# Substitutions in a minibinder against a MarR-type helix-turn-helix protein

A surface that mixes exposed hydrophobic side chains with many charged ones poses an awkward chemical problem. A binder has to cover the greasy parts while giving nearby polar groups something in exchange for the water they lose. Here that surface belonged to an HTH marR-type domain-containing protein from Bacillaceae, and the binder was a 79-residue helical design. Nothing was measured in a laboratory: every structure was modelled, and each effect was judged from the predicted interface.

Target sequence: MEGIGKEIMYSVFRMQKALYRLVREDAARVGITEVQLMILYTLLKKENIRLNDLAEKLNLSNSNVSGTVDRLVSAGLVARETSKQDRRAVVLSLTDRGRQAIQEAFNHESVLRKRLKRIEETFKEEEILQYLSIQQKMKDILLGEE

Starting binder sequence: GIIEEMIEQAREYAEKDPLLSRLVDEIERAELENLPQKVREVQEEVGRSDSPAKLSVLIVLQKLAIAAQVEAEDAAAAQ

This is the structural model for those sequences.
């Protein structure tokens, strides 16, 4: 594989690395890993999610994710509950402590928030919108949905 | 390049876990032609671990597996 395609792919990997370092710093202030914080945020946006669905969103196997979820439950940040729609299904939700951890990770001290604000201040809005448009088109092509 | 950057990222996540650190050392010592297979082997071992850093390392290794395959194929084609 050569040319611009490889450069695009590696550029995405480097951007992810940069974002994960910032999330890691914010997560450390509340005593958790960046992946744990991402799990909490996912649960904030979609309550009562099943473990399979969480694992799929993270692109990880159920077995790899379950241990991390167990640690979050033991820490009191996540709760396991039986689904009201399907008694065989176990769903995950945030506890009040989990919501508080997210709020503390992304409060005024958040390095991720500060850096995203700096990006907003550095570029014209039209430049940002063009970048997001190109990014969406590339995502559609990568997923075969054009 | 990208391989060295990803090994560094994995090492940062693994630095406080002796088992994961040794597994990252194995990846760093592997020659490029064997790197894709070594990364797959290490992914399996990390997946069986109980480390708090397990998922962080696995996510990096997913990207590293892709980059290692691409770089190994490019190197083989150049010979």
């Amino acid at each position: 594989m050569e040319g611009i395609g490889k450069e695009i792919m590696y550029s995405v990997f480097r951007m992810q690395k940069a974002l994960y370092r910032l999330v890691r710093e914010d997560a450390a202030r509340v005593g958790i890993t960046e992946v744990q914080l991402m799990i909490l945020y996912t649960l904030l946006k979609k309550e009562n999610i099943r473990l399979n669905d969480l694992a799929e969103k993270l692109n990880l196997s159920n077995s790899n994710v379950s241990g991390t979820v167990d640690r979050l439950v033991s820490a009191g940040l996540v709760a396991r509950e039986t689904s009201k729609q399907d008694r065989r299904a176990v769903v995950l939700s945030l506890t009040d402590r989990g919501r508080q951890a997210i709020q503390e990770a992304f409060n005024h001290e958040s390095v991720l928030r500060k850096r995203l604000k700096r990006i907003e201040e550095t570029f014209k809005e039209e430049e940002i919108l063009q970048y997001l448009s190109i990014q969406q088109k590339m995502k559609d092509i990568l997923l075969g949905e054009e | 390049g990208i391989i060295e950057e990803m090994i560094e990222q994995a090492r940062e996540y693994a630095e406080k876990d002796p088992l994961l650190s040794r597994l990252v050392d194995e990846i760093e010592r592997a020659e490029l032609e064997n790197l894709p297979q070594k990364v797959r082997e290490v992914q399996e071992e990390v997946g069986r671990s109980d480390s708090p850093a397990k998922l962080s390392v696995l996510i990096v290794l997913q990207k590293l597996a892709i980059a290692a395959q691409v770089e190994a194929e490019d190197a083989a084609a150049a010979q």

The binder met the target mainly through helices 1 and 4. Each step altered the best design so far and was compared with it.

## Step 1: Leu58→Asn and Val70→Met

Both binder residues sat in helix 4, Leu58 against the target's Asn64 and Val70 against its Met1 and Lys6. The short version for this pair was likely worse binding, and it was dropped. The variant could not be placed reliably on the target. Lost hydrophobic surface at 58 or crowding at 70 might have been responsible.

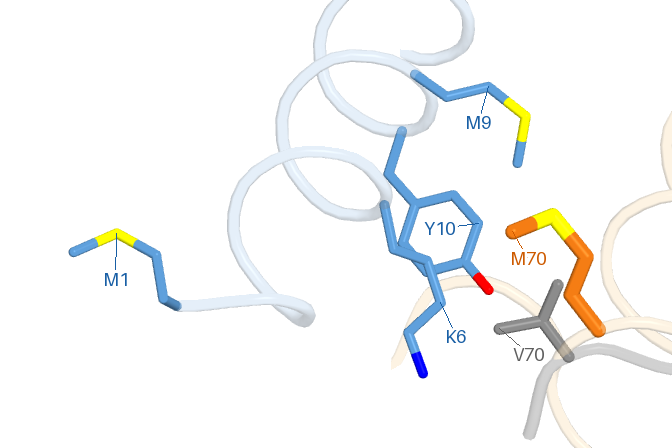
Val70→Met near target Met1, Lys6, Met9 and Tyr10, with the old side chain gray, the new one orange and target residues blue. The close-ups each come from a single predicted structure, whose polar contacts are dashed; only those that persist from model to model count as bonds in the text.

## Step 2: Tyr13→Trp and Val70→Ala

The binder's Tyr13, in helix 1, lay against target Arg24 and Glu34 and hydrogen-bonded to the latter, while Val70 touched target Met1 and Lys6. In this binder, the substitutions sharply reduced predicted binding and were discarded. No trustworthy complex emerged. Tryptophan lacks the hydroxyl and alanine covers less surface, but their effects could not be separated.

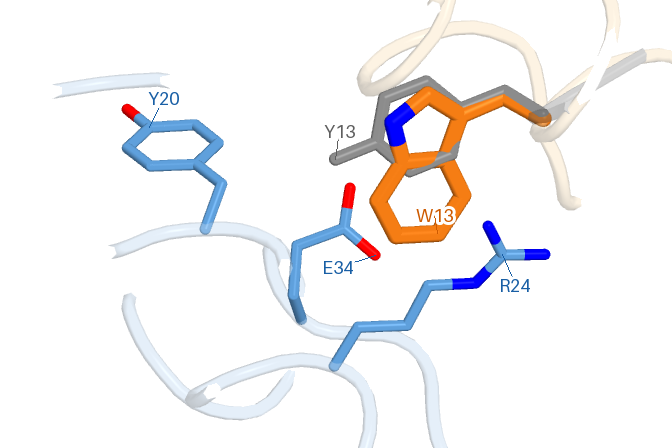
Tyr13→Trp, overlaid on the earlier design's pose, with target Tyr20, Arg24 and Glu34.

## Step 3: Tyr13→Arg

This time the tyrosine contacting target Arg24 and Glu34 was replaced alone. Against the target, arginine made for a far worse predicted binder and was not kept. Its placement was uncertain. Although arginine could in principle pair with Glu34, it would bring positive charge near Arg24 and give up the ring, which probably mattered to the fit.

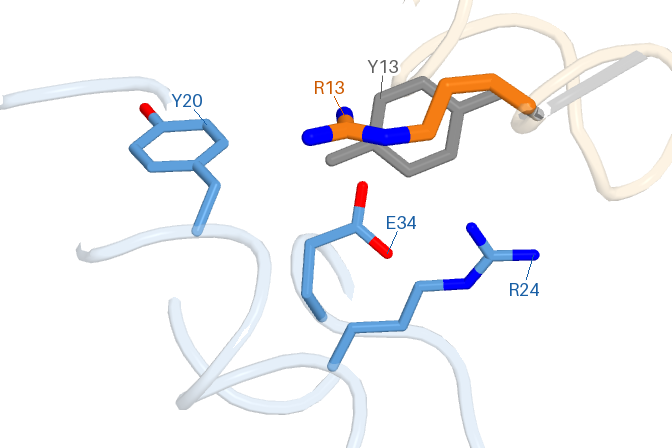
Tyr13→Arg, superimposed on the earlier pose, beside target Tyr20, Arg24 and Glu34.

## Step 4: Asp50→Asn

The binder's Asp50, in the loop before helix 4, only grazed target Arg71. The substitution probably left the binder holding the target more tightly in the model, and this became the best design so far. Asn50 remained a marginal contact, and the other change, binder Asp74 approaching the like-charged target Glu2, was hardly favorable. The contacts did not explain the gain.

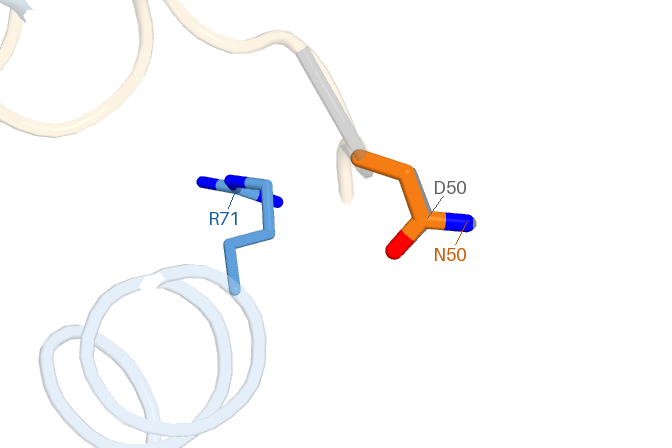
Asp50→Asn beside target Arg71.

## Step 5: Tyr13→Pro

Proline replaced the helix 1 tyrosine that reached target Arg24 and Glu34. Modelled with the target, the variant seemed a much weaker binder and was set aside. It had no dependable binding arrangement. Proline offers neither ring stacking nor a hydroxyl, and because it lacks a backbone NH, it may also have disturbed the helix.

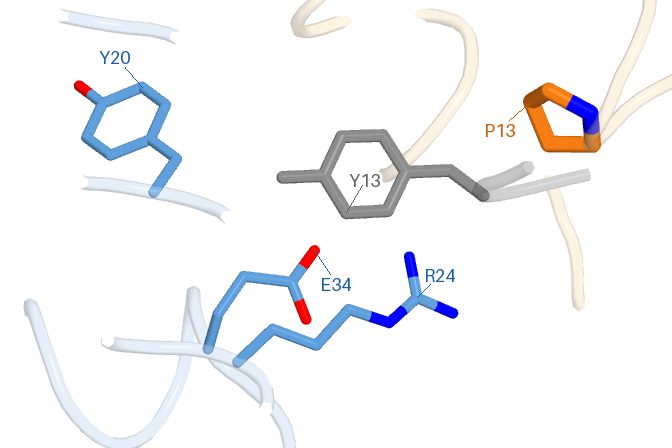
Tyr13→Pro with target Tyr20, Arg24 and Glu34.

## Step 6: Ile27→Leu and Glu31→Pro

Neither the binder's Ile27, in helix 2, nor its Glu31, in a loop, touched the target consistently. The short version here was likely better binding, and both substitutions were carried forward. The new residues also stayed clear of the interface, while binder Ile59 lost contact with target Leu60. Leucine suits helices and proline can stiffen a loop, so a steadier fold was possible, but the contacts gave no explanation.

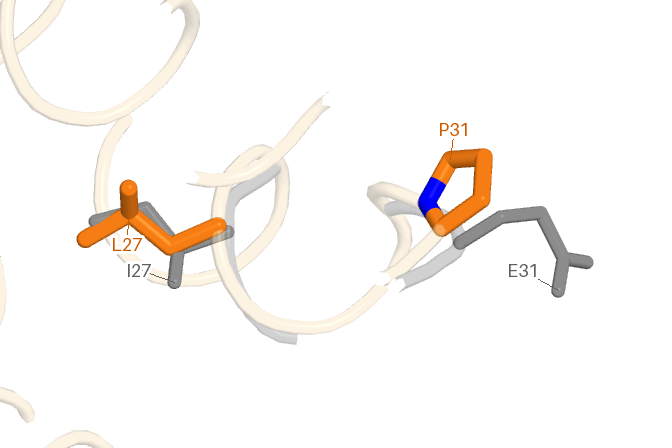
Ile27→Leu and Glu31→Pro, with no target residue near enough to be drawn.

## Step 7: Tyr13→Gln and Ser51→Trp

Tyr13 still contacted target Arg24 and Glu34, and the binder's loop residue Ser51 brushed target Arg71. Together, the substitutions greatly reduced predicted binding and were rejected. The model could not settle on a complex. Glutamine can donate a hydrogen bond but has no aromatic face, which fitted the earlier Tyr13 results, though the bulky tryptophan could also have contributed.

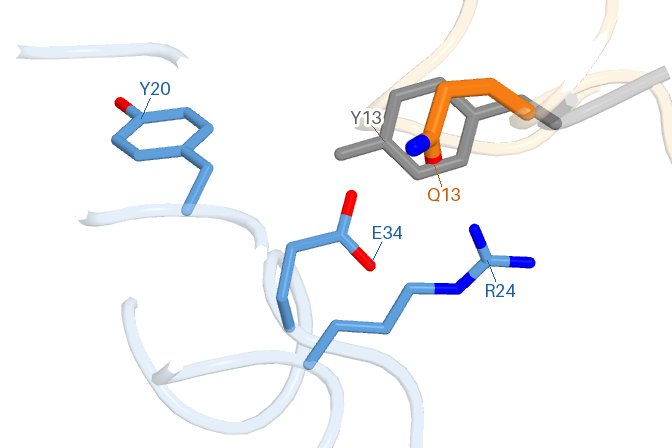
Tyr13→Gln, laid over the earlier pose, with target Tyr20, Arg24 and Glu34.

## Step 8: Met6→Ile and Ile59→Gly

The binder's Met6, in helix 1, rested on target Phe13, and its Ile59, in helix 4, on target Val35. This pair made for a worse predicted binder and was not retained. Ile6 scarcely reached Phe13 and Gly59 had no lasting target contact, although binder Glu12 gained a backbone hydrogen bond to target Arg24. Thinner hydrophobic coverage at either site was a plausible cause, as was glycine's tendency to loosen helices.

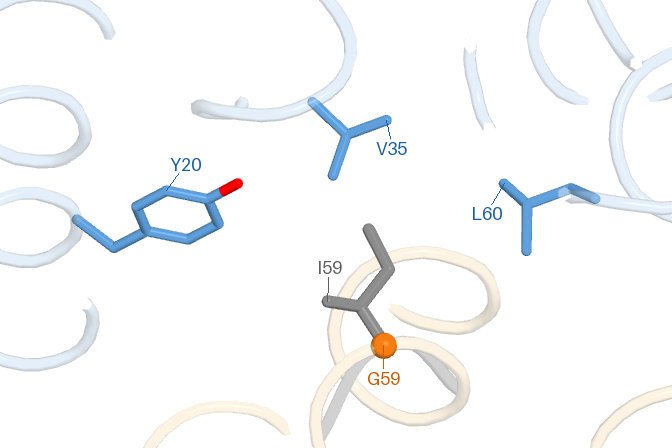
Ile59→Gly near target Tyr20, Val35 and Leu60.

## Step 9: Pro52→Lys

The binder's Pro52, in the loop entering helix 4, lightly touched target Thr33 and Arg71. Lysine probably left the binder gripping the target far less tightly in the prediction, so proline stayed. No reliable pose was found. Proline may have shaped the entry to the helix, and lysine would also have put positive charge near Arg71.

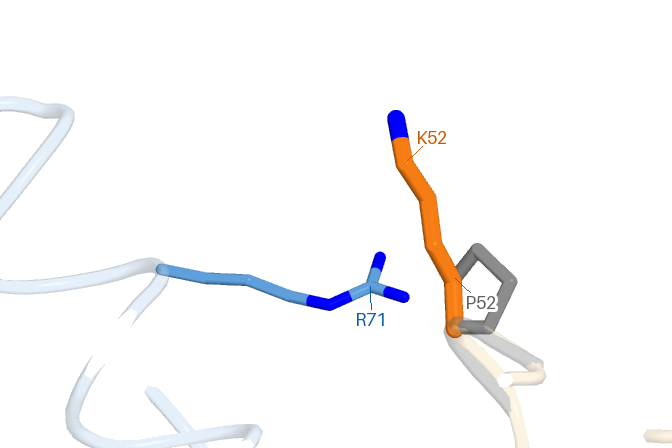
Pro52→Lys, overlaid on the earlier pose, beside target Arg71.

## Step 10: Ala67→Tyr

The binder's small Ala67, in helix 4, sat against target Tyr10. The tyrosine variant appeared a much weaker binder in the model and was dropped. Tyr67 touched target Met9, Tyr10 and Phe13 and hydrogen-bonded to the Met9 backbone. However, binder Ile2 traded target Arg14 for Phe13, binder Gln9 left target Lys17, and binder Lys63 stopped packing against target Gln16. The ring apparently won its own contacts by displacing its neighbors.

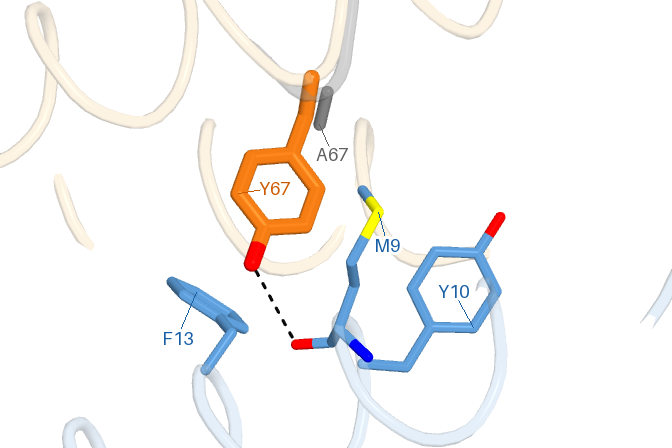
Ala67→Tyr among target Met9, Tyr10 and Phe13.

## Step 11: Ser56→Thr

The binder's Ser56, early in helix 4, hydrogen-bonded to target Glu34. The short version for threonine was likely much worse binding, and serine was kept. Thr56 leaned on target Val35 and no longer made the hydrogen bond. Threonine retains a hydroxyl, but its extra methyl probably turned that group away from the carboxylate.

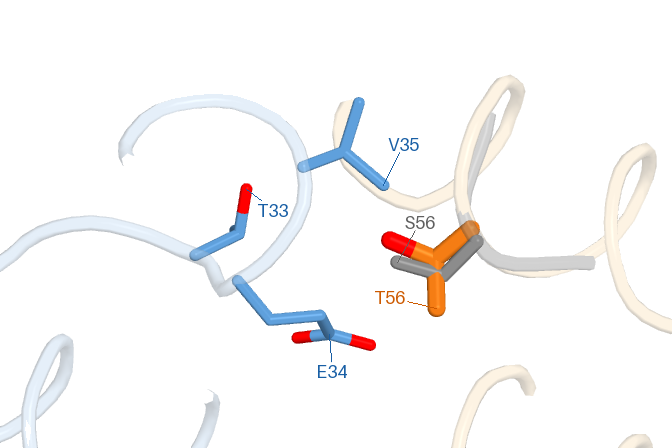
Ser56→Thr near target Thr33, Glu34 and Val35.

## Step 12: Leu55→Glu

The binder's Leu55, in helix 4, nestled among target Val35, Leu60, Asn64, Val65 and Thr68. Glutamate reduced predicted binding and was not adopted. It kept Val35 and Leu60, hydrogen-bonded to Thr68 and formed a salt bridge with target Arg71. Binder Glu5 and Lys54 also gained hydrogen bonds, to target Lys17 and Asn64 respectively. These seemingly did not repay the lost packing and the cost of a charge in a largely hydrophobic pocket.

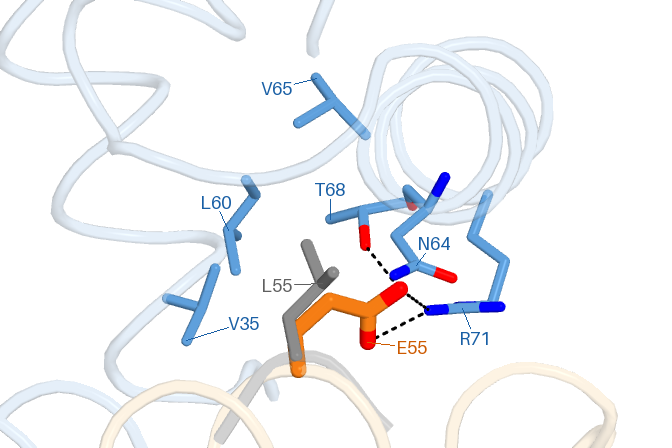
Leu55→Glu with target Val35, Leu60, Asn64, Val65, Thr68 and Arg71.

## Step 13: Gln9→Glu

The binder's Gln9, in helix 1, lay along target Lys17. Glutamate made for a better predicted binder, which became the best design so far. Glu9 kept the same contact, with no salt bridge evident. A negative charge of nearly unchanged shape plausibly suited this basic stretch of the target, which also included Arg14 and Arg21.

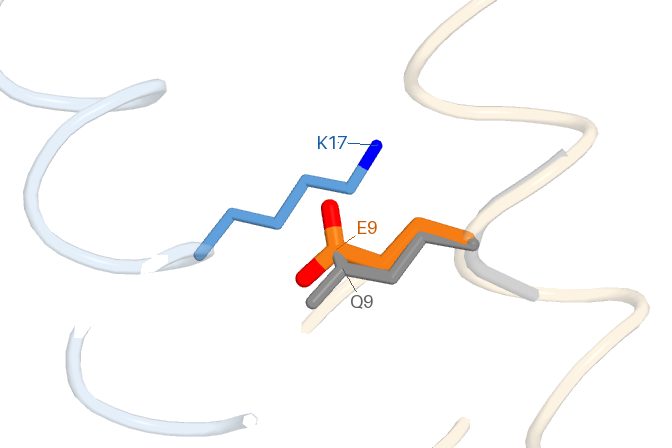
Gln9→Glu beside target Lys17.

## Step 14: Gln62→His and Asp74→Ala

In the binder's helix 4, Gln62 hydrogen-bonded to the backbone of target Asn59, while Asp74 bonded to the backbone of target Met1 and formed a salt bridge with Lys6. The pair probably left the binder attached much less tightly in the model and was discarded. The complex was too uncertain to read. Alanine cannot make aspartate's polar interactions, and histidine may have missed glutamine's partner, so either could have been responsible.

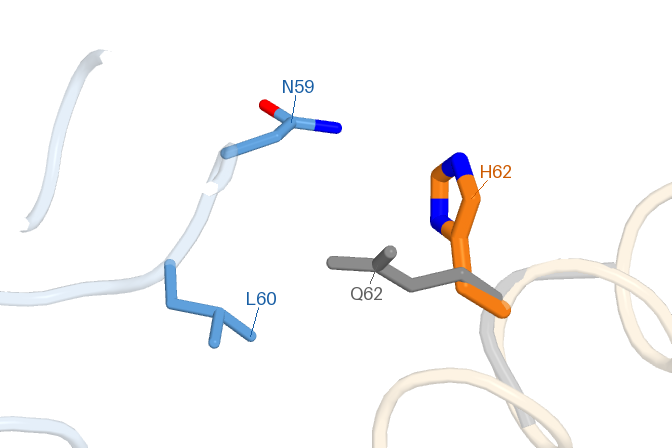
Gln62→His, superimposed on the earlier pose, near target Asn59 and Leu60.

## Step 15: Glu5→Gln and Lys63→Arg

The binder's Glu5, in helix 1, formed a salt bridge with target Arg14. Its Lys63, in helix 4, lay against target Phe13 and Gln16 and hydrogen-bonded to the latter. The modelled variant seemed a weaker binder and was not kept. Arg63 preserved lysine's contacts, whereas Gln5 only skimmed target Arg14 and Lys17. The missing salt bridge was the likelier cause, though neither substitution was tested alone.

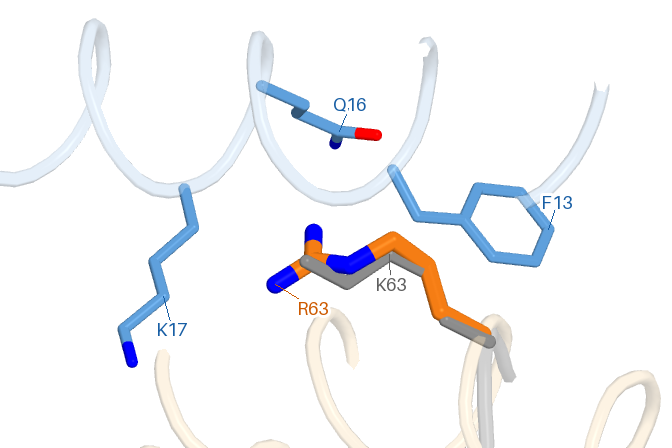
Lys63→Arg with target Phe13, Gln16 and Lys17.

## Step 16: Ser51→Leu and Leu55→His

The binder's Ser51 was just within reach of target Arg71, and Leu55 filled the pocket around target Val35, Leu60 and Val65. The short version was likely far worse binding, and both substitutions were dropped. Leu51 made no steady contact. His55 hydrogen-bonded to target Thr68 and the Asn64 backbone but left the hydrophobic residues. Binder Asn50, Leu58 and Gln62 also lost their links to target Arg71, Asn64 and Asn59, respectively. A poorly filled pocket may have unseated this region, although Leu51's share was unknown.

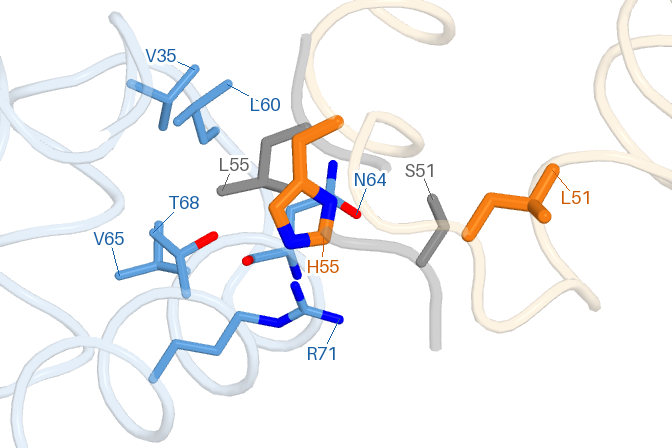
Leu55→His and Ser51→Leu with target Val35, Leu60, Asn64, Val65, Thr68 and Arg71.

## Step 17: Asp74→Gln

The binder's Asp74, late in helix 4, engaged both the target's Met1 backbone and its Lys6 side chain. Glutamine strongly reduced predicted binding, so aspartate remained. Gln74 hydrogen-bonded to Lys6 but lost the salt bridge and the backbone bond. A short, charged side chain apparently suited this spot, even with target Glu2 nearby.

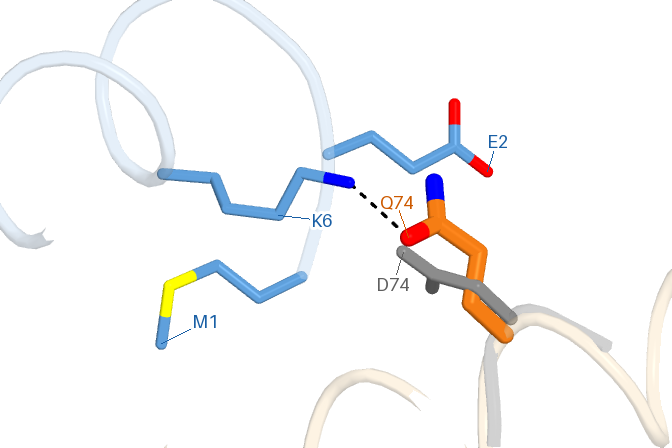
Asp74→Gln near target Met1, Glu2 and Lys6.

## Step 18: Ile66→Val and Glu71→Asp

In the binder's helix 4, Ile66 covered target Met9 and Phe13. Glu71 formed a salt bridge with target Lys6 and both lay against and hydrogen-bonded to target Tyr10. Shortening both made for a far worse predicted binder, which was rejected. Val66 kept its partners and Asp71 its polar bonds, but neither Asp71 nor binder Ala67 rested on Tyr10 any longer. Looser packing there was a plausible cause, without being attributable to one substitution.

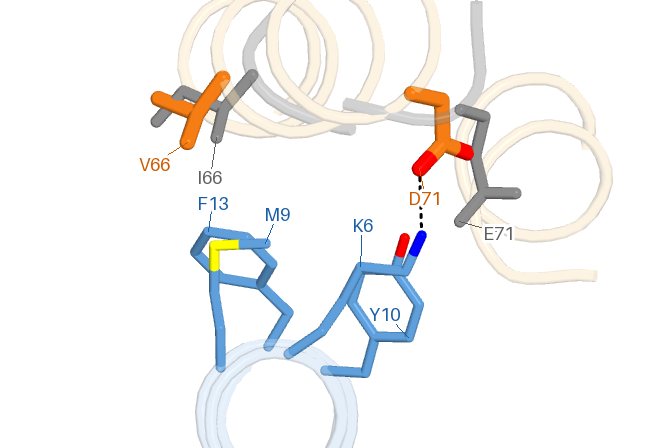
Glu71→Asp and Ile66→Val with target Lys6, Met9, Tyr10 and Phe13.

## Step 19: Leu55→Asn

The binder's Leu55 occupied the pocket formed by target Val35, Leu60, Asn64, Val65 and Thr68. Asparagine probably left the binder holding on less tightly in the model and was not carried forward. Asn55 lost Val65 but kept Val35, Leu60 and Asn64, and it hydrogen-bonded to Thr68 and the Asn64 backbone. Binder Lys54 also gained a bond to Asn64. As with glutamate and histidine, polar bonds seemed a poor exchange for leucine's hydrophobic fit.

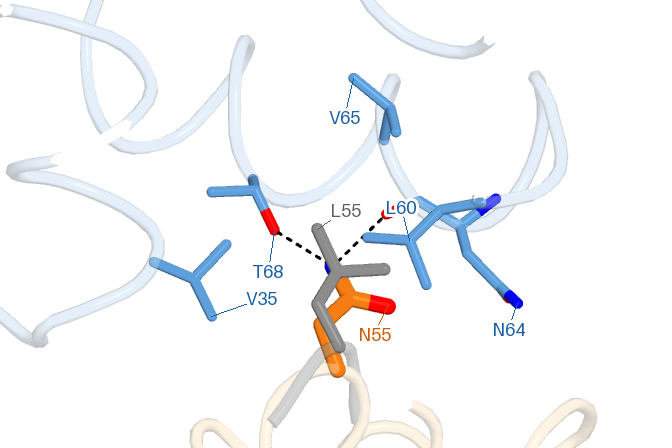
Leu55→Asn with target Val35, Leu60, Asn64, Val65 and Thr68.

## The resulting design

The best design overall came from step 13 and carried Ile27→Leu, Glu31→Pro, Asp50→Asn and Gln9→Glu. It was predicted to bind far better than the start, with a confidently modelled interface in which Asn50 made a backbone hydrogen bond with target Arg71.

Final binder sequence: GIIEEMIEEAREYAEKDPLLSRLVDELERAPLENLPQKVREVQEEVGRSNSPAKLSVLIVLQKLAIAAQVEAEDAAAAQ

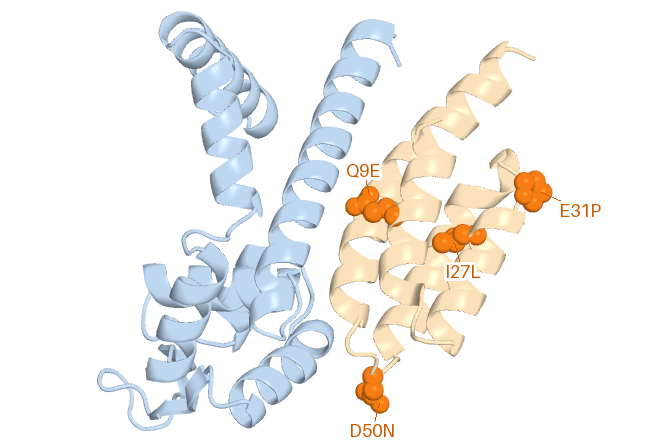
The whole final complex, with the target pale blue, the binder pale orange and side chains that differ from the start as orange spheres.

## What this target wants from a binder

Around target Val35, Leu60 and Val65, the predictions favored leucine at binder position 55. At target Glu34 they favored Tyr13, with its ring and hydroxyl, and an unbranched Ser56. Against target Tyr10 they favored a small residue at 67. Met6, Leu58, Ile59, Ile66 and Val70 supplied further hydrophobic coverage, though these were changed only in pairs.

The target's basic residues were best met by acids: Glu9 near Lys17 and Asp74 at Lys6, with less direct support for Glu5 at Arg14 and Glu71 at Lys6 and Tyr10. Outside the main contacts, the predictions favored Asn50, Pro52 and the Leu27 and Pro31 pair, for reasons that remained uncertain.

The changes to avoid were replacing Tyr13, putting polar groups at 55, adding bulk at 56 or 67, putting lysine at 52 and neutralizing Asp74. In these models, new contacts seldom made up for disturbing a side chain that already fitted.